Engineer: A loop glycine offers its bare backbone at this site on the target, a DUF4286 family protein from Bacteroidota.

The target sequence is MEVKESTANEMLYNVTVSIEPSLEPDWLLWMQTIHIPEVLKTQCFSRCVLSKVNGNEPNECTYSILYWAKDQVALNHYFNTYAEELQQQHKLRYDGNFVAFRTTMDLINTILA

The starting nanobody is QVQLVESGGGLVRPGGSLRLSCAASGSLPDFGLSGWYRQAPGKQRELVARIWLGGSPYYADSVKGRFTISRDNAKNAVYLQMNSLKPEDTAVYYCNAIDRENPRLEYWGQGTQVTVSS

Folding the sequences together gives this model.
């Protein structure tokens, strides 16, 4: 039996963003080239997955930005040290043109095919 | 406890105009996204117009050029000016708003009837 990596201690941090549609190309470029890399540079997260949410409403521009933290300590460090500044950078650029929802989750298991 | 209150509905002849208003009862944080939906008898509720806090609007194709959405940020109020009304615009109109800082906090009004009839 293969020894499973300690991924059971991992935490997930998801940010769901709806962005005003005319800003979507600029927001996607900034997120991928500036903001997400700056979040990863904090070393609190090991990876990020950026996905567009397929919704039911026409002209919907909603995204999931999902980060993996090694454990709760790393996630707490992010929120205590970096989160306010990084969220403010996003807000200063897009205020009035986005809504955001933030969720933390305990990673229970990763099941491979 | 926050509730959205619509006003301005009523009966109007084809070609007429109505102005709908939506305001919060009590204190509300800024809404990040606000809008109007409508539901005609036997039909699904549909998005009519919405406006971001920053003022950028969206309109359904069926109302573009006839309806104008606007927002008074000082009052946390949203308005829908409906011009050139058609019998097909007959519906209950619902105000909707999503909290700027917590989009789980989505608010709906009770609806206001708009009837366009000869």
């Amino acid at each position: 039996m293969e020894v499973k990596e300690s991924t059971a201690n991992e935490m997930l941090y998801n940010v769901t963003v709806s962005i005003e549609p005319s800003l979507e190309p600029d927001w996607l470029l900034w997120m991928q080239t500036i903001h997400i890399p700056e979040v990863l540079k904090t070393q609190c997260f090991s990876r990020c997955v950026l996905s567009k949410v397929n919704g039911n409403e026409p002209n919907e521009c909603t995204y999931s930005i999902l980060y993996w933290a090694k454990d709760q300590v790393a996630l707490n460090h992010y929120f205590n040290t970096y989160a306010e500044e990084l969220q403010q950078q996003h807000k200063l650029r897009y205020d009035g043109n986005f809504v955001a929802f933030r969720t933390t989750m305990d990673l229970i298991n990763t099941i491979l095919a | 406890q926050v509730q959205l209150v619509e006003s301005g509905g009523g009966l109007v002849r084809p070609g007429g105009s109505l102005r709908l208003s939506c305001a919060a009862s009590g204190s509300l944080p800024d809404f990040g996204l606000s809008g109007w939906y409508r539901q005609a008898p036997g039909k699904q509720r549909e998005l009519v117009a919405r406006i971001w806090l920053g003022g950028s609007p969206y309109y359904a194709d069926s109302v573009k050029g006839r309806f104008t959405i606007s927002r008074d940020n000082a009052k946390n109020a949203v308005y829908l000016q409906m011009n050139s009304l058609k019998p097909e615009d007959t519906a209950v109109y619902y105000c909707n708003a999503i909290d700027r800082e917590n989009p789980r906090l989505e608010y709906w009004g009770q609806g206001t009837q708009v009837t366009v009839s000869s």

How do they meet?

Analyst: All structures and outcomes here are computed, and no binder has been made or measured. With each chain numbered sequentially, binder Leu53 and Gly54 in CDR2 form backbone hydrogen bonds with that glycine, target Gly96. Binder Trp52 rests against target Ser18 to Pro21, Asn97 and Phe98, while CDR3 reaches target Lys91, Asp95, Ala100 and Phe101. This nanobody is our initial reference.

Engineer: True or false: P103V strengthens binding.

Analyst: False; predicted binding is essentially unchanged. In CDR3, valine keeps proline's contacts with target Ala100 and Phe101 and adds Val99. Its backbone NH, which proline lacks, allows a hydrogen bond to Ala100, yet the reference stands.

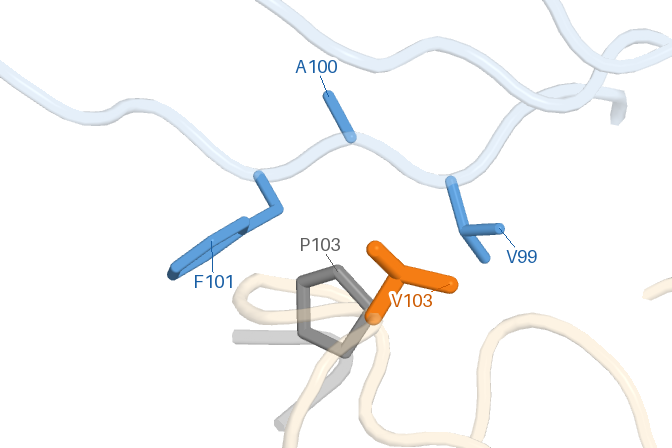
P103V beside target Val99, Ala100 and Phe101, with the old side chain gray, the new one orange and target residues blue. Throughout, dashed lines are the polar contacts of just the one model drawn; only those that persist from model to model count as bonds in the text.

Engineer: Would ordering S56I with R104T give me a better binder?

Analyst: No, a worse one is predicted. In the reference, CDR2 Ser56 hydrogen-bonds to target Glu20, and CDR3 Arg104 lies against target Phe101. The candidate cannot be placed reliably, and neither mutation can be blamed alone.

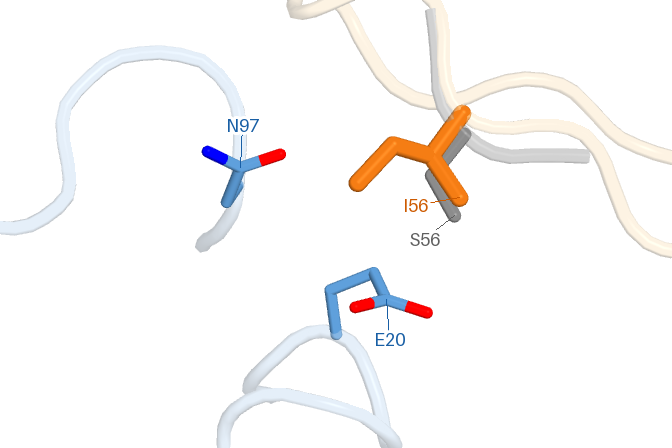
S56I near target Glu20 and Asn97.

Engineer: Is G32F tolerated without loss of affinity?

Analyst: No, predicted affinity falls sharply. CDR1 Gly32 only grazes target Val99. A bulky ring may not fit there, but with no dependable pose that remains an inference.

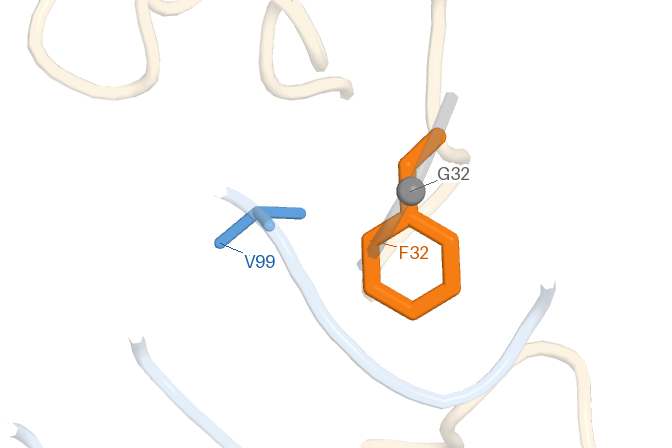
G32F near target Val99.

Engineer: Classify binding with G32V and R100Y as increased, decreased or unchanged.

Analyst: Unchanged, as modelled. Binder Val32 gains packing against target Gly96 and Val99. In CDR3, Tyr100 trades arginine's salt bridge to target Asp95 for a hydrogen bond, and leans on target Lys91 without the former charge repulsion. Gains and losses may cancel, and neither mutation is kept.

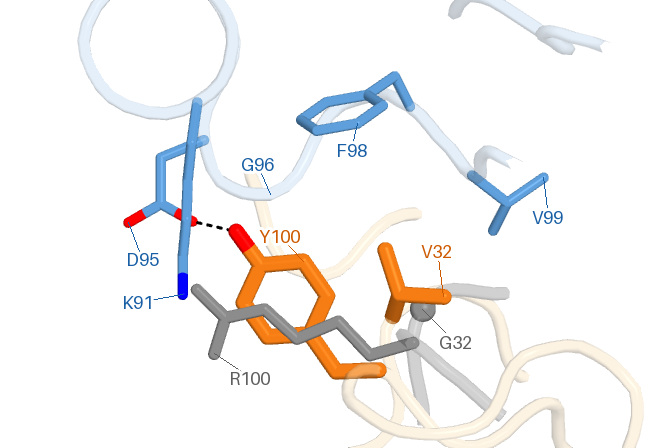
R100Y and G32V with target Lys91, Asp95, Gly96, Phe98 and Val99.

Engineer: What is the net effect of L33M with S56K?

Analyst: A large predicted gain, making this the reference. Binder Lys56 loses serine's hydrogen bond but still lies against target Glu20, where its positive charge may help. CDR1 Met33 brushes target Val99, as leucine does, and also Ser18. Elsewhere, binder Arg50 gains hydrogen bonds to target Asn59, and binder Tyr58 reaches target Pro58. The credit belongs to the pair.

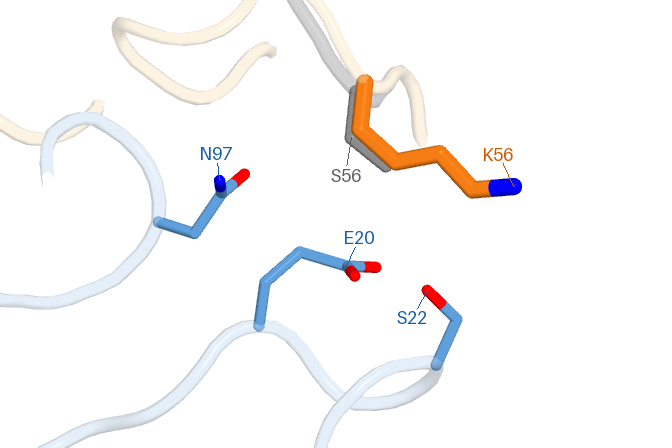
S56K near target Glu20, Ser22 and Asn97.

Engineer: True or false: M33L with P103I strengthens binding.

Analyst: False; computed binding is about the same, so the reference stays. Binder Ile103 adds a backbone hydrogen bond to target Ala100, Leu33 only skims target Val99, and Arg50 loses its bonds to target Asn59. Methionine may be dispensable, unless P103I masks its loss.

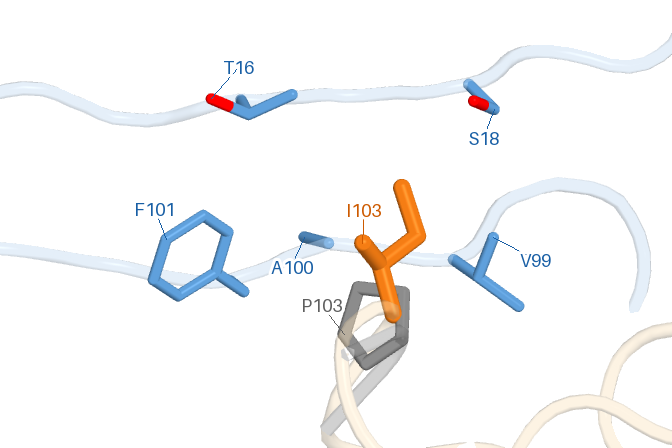
P103I with target Thr16, Ser18 and Val99 to Phe101.

Engineer: Would ordering Y58T give me a better binder?

Analyst: No, a far worse one is expected. This smaller CDR2 side chain keeps target Asn59 but loses Pro58. Binder Arg50 also loses its bonds to target Asn59, though binder Lys56 gains one to target Ser22. Aromatic rings sit well against proline, which may explain the preference.

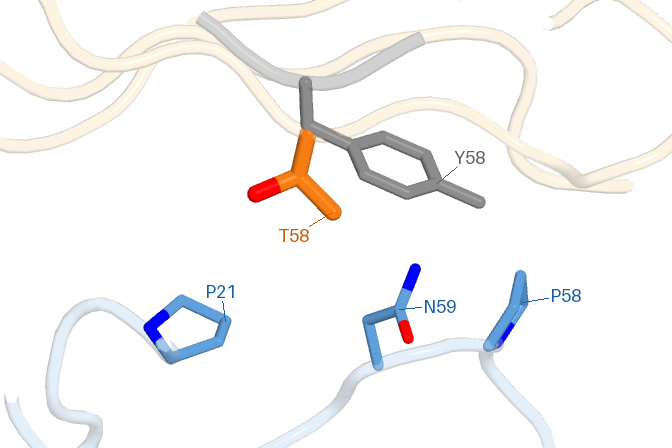
Y58T near target Pro21, Pro58 and Asn59.

Engineer: Is R50M with G54V tolerated?

Analyst: No, much of the predicted affinity is lost, and no trustworthy pose emerges. In CDR2, methionine cannot replace arginine's hydrogen bonds to target Asn59, and valine may disturb the backbone pairing with target Gly96. Either could be responsible.

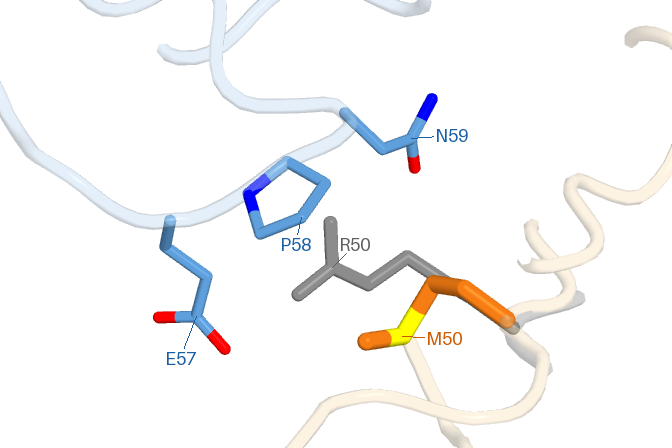
R50M laid onto the earlier design's pose, near target Glu57, Pro58 and Asn59.

Engineer: How would you classify binding with G54S?

Analyst: Increased in the prediction, and this becomes the reference. Serine preserves the backbone bond to target Gly96, nestles against that residue and adds a hydrogen bond to target Asn97. A small polar group seems to suit this loop.

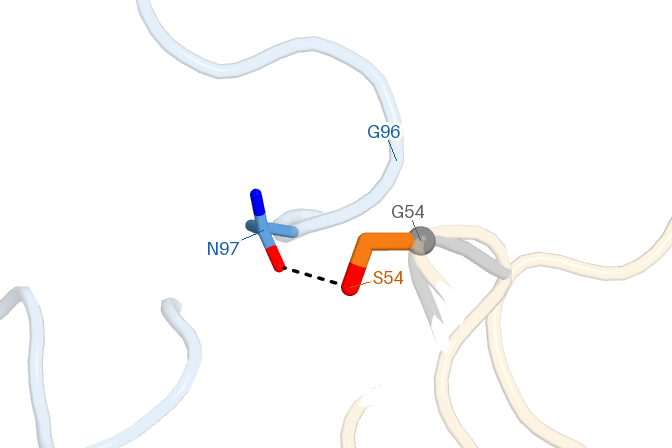
G54S beside target Gly96 and Asn97.

Engineer: What is the net effect of M33I?

Analyst: No net effect is predicted. Isoleucine meets target Val99 more closely than methionine does, and binder Trp52 picks up target Ser18, but the added packing brings no evident benefit. Met33 stays.

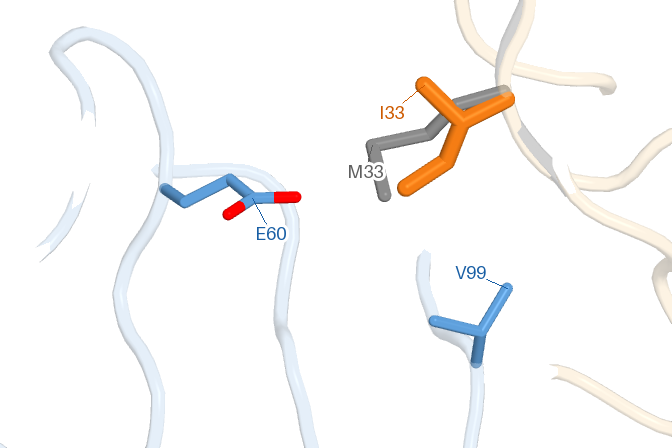
M33I near target Glu60 and Val99.

Engineer: True or false: D99F strengthens binding.

Analyst: False; modelled binding is essentially unchanged. Either side chain at this CDR3 position hardly reaches target Val99. Binder Arg100 gains a backbone bond to target Ala100, and binder Glu101 a salt bridge to target Arg102, but binder Pro103 loses its packing. The exchange appears even and is not adopted.

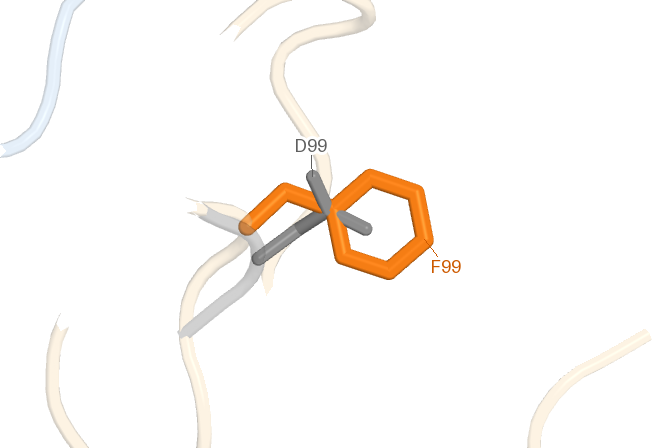
D99F, with no target residue close enough to draw.

Engineer: Would ordering W52Y with R104Y give me a better binder?

Analyst: No, a far worse one is predicted, with no reliable pose. Reference Trp52 covers target Ile19, Glu20, Asn97 and Phe98 and hydrogen-bonds to Asn59. Tyrosine may be too small for that job, though replacing binder Arg104 against target Phe101 could also matter.

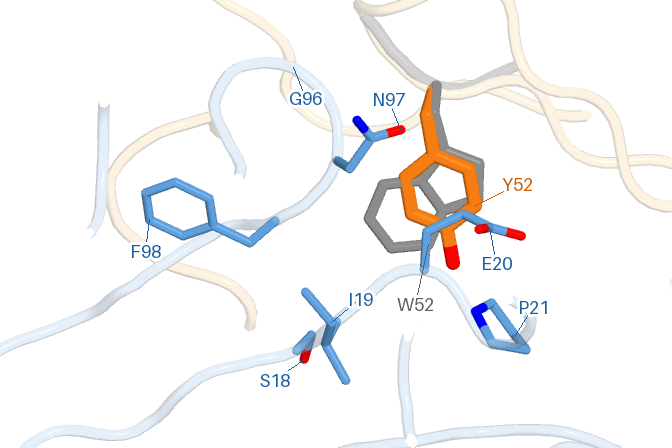
W52Y among target Ser18 to Pro21 and Gly96 to Phe98.

Engineer: Is S54T tolerated without loss of affinity?

Analyst: No, computed affinity drops steeply. Threonine retains serine's bonds to target Gly96 and Asn97 and adds packing against Asn97, so the contacts do not explain it. Its branched side chain might strain the binder's loop.

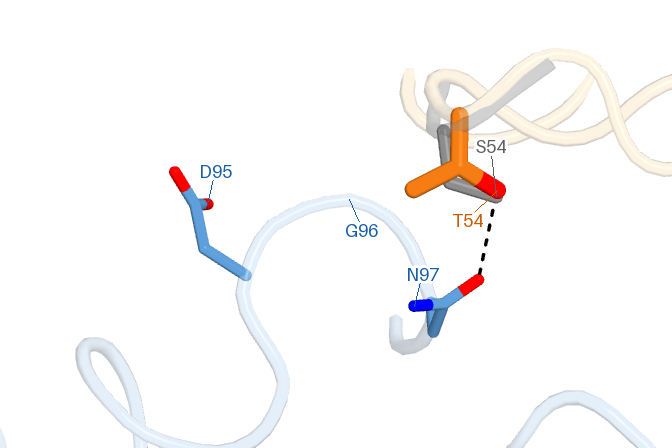
S54T beside target Asp95, Gly96 and Asn97.

Engineer: Classify the effect of R50F on binding.

Analyst: Greatly decreased, as modelled. Arginine makes a salt bridge with target Glu57 and hydrogen bonds to Asn59, whereas phenylalanine finds no lasting contact. Binder framework Tyr37 also loses its bond to target Glu57. A nonpolar ring here seems ill suited to these polar partners.

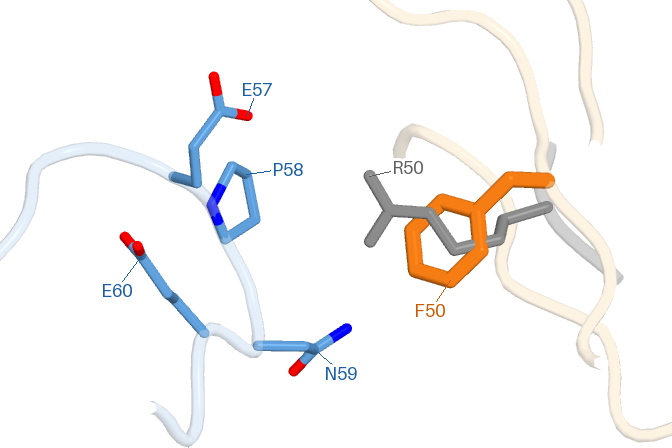
R50F near target Glu57 to Glu60.

Engineer: What is the net effect of D99R with R100T?

Analyst: None is predicted, so the reference holds. Binder residue 99 still only brushes target Val99. Binder Thr100 gives up the salt bridge to target Asp95 for packing against Phe98 and a backbone bond to Ala100, while binder Pro103 loses some contact.

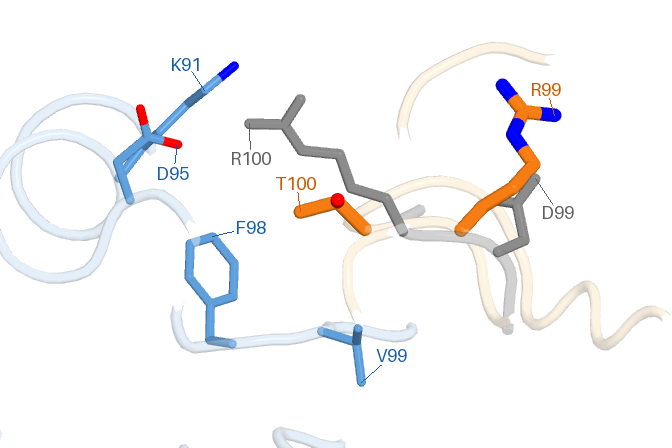
R100T and D99R with target Lys91, Asp95, Phe98 and Val99.

Engineer: True or false: P29L with N102D strengthens binding.

Analyst: True, predicted binding improves, and both join the reference. CDR1 position 29 has no stable target contact before or after, and CDR3 Asp102 touches target Phe101 less than asparagine does. The contacts explain neither the gain nor which mutation supplies it.

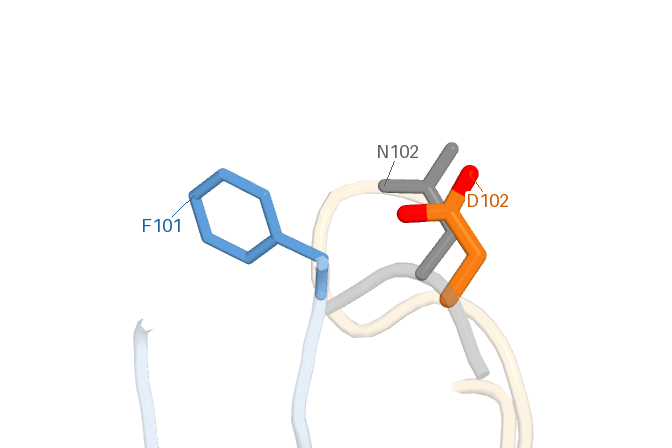
N102D near target Phe101.

Engineer: Would ordering P103I with E106Q give me a better binder?

Analyst: No, an equivalent one is expected. Binder Ile103 keeps proline's packing and adds target Thr16 and a backbone bond to Ala100. CDR3 position 106 makes no persistent contact either way. Neither mutation is carried forward.

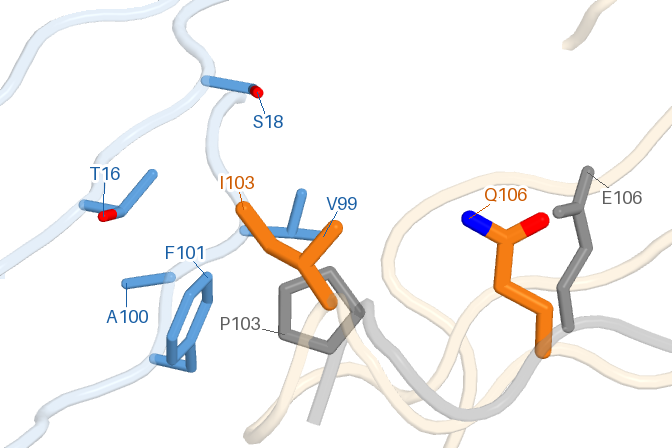
P103I and E106Q with target Thr16, Ser18 and Val99 to Phe101.

Engineer: Is R50S tolerated without loss of affinity?

Analyst: Yes, and predicted affinity even improves, so it is kept. Serine still hydrogen-bonds to target Asn59, though no longer to its backbone. Binder Met33 shifts from target Val99 to Asn59, and binder framework Leu47 meets target Glu57 and Asn59. A small polar residue may let this target loop settle closer.

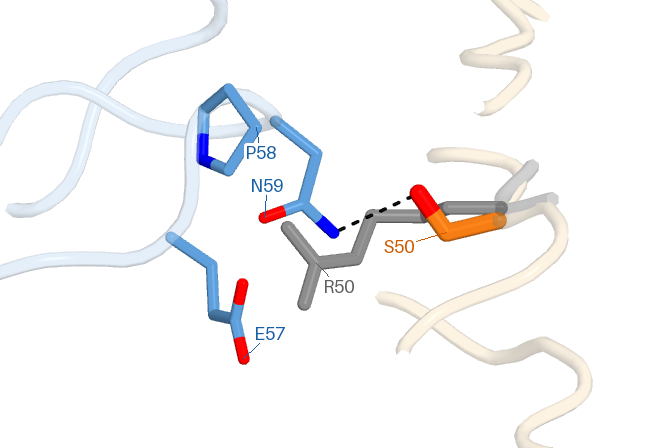
R50S near target Glu57, Pro58 and Asn59.

Engineer: Which candidate is best overall?

Analyst: The one carrying P29L, L33M, R50S, G54S, S56K and N102D. It is predicted to bind far better than the start, with a confidently modelled interface.

Its sequence is QVQLVESGGGLVRPGGSLRLSCAASGSLLDFGMSGWYRQAPGKQRELVASIWLSGKPYYADSVKGRFTISRDNAKNAVYLQMNSLKPEDTAVYYCNAIDREDPRLEYWGQGTQVTVSS

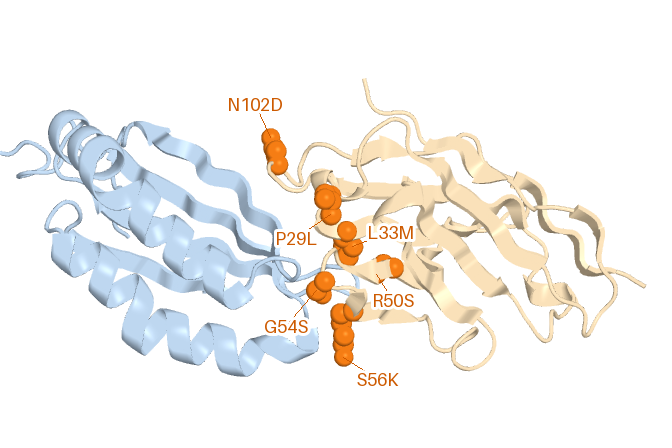
The whole final complex, with the target pale blue, the binder pale orange and side chains that differ from the start as orange spheres.

Engineer: What does this target want from a binder?

Analyst: The predictions favor an interface carried by CDR2. Binder Trp52 supplies a broad aromatic surface, while Leu53 and Ser54 pair their backbones with target Gly96. Position 54 does best with a small, unbranched side chain that bonds to target Asn97. Facing target Glu57 to Asn59, the binder benefits from aromatic Tyr58 and a polar residue at 50, preferably serine. Binder Lys56, beside target Glu20, is favored together with Met33, as is Leu29 together with Asp102.

CDR3 covers target Asp95 and Val99 to Phe101 and tolerates several substitutions, but extra contacts there bring no predicted gain. In the binder, the predictions argue against phenylalanine at 32 or 50 and threonine at 54 or 58. They also suggest keeping Trp52 and Arg104, though that evidence comes only from paired mutations.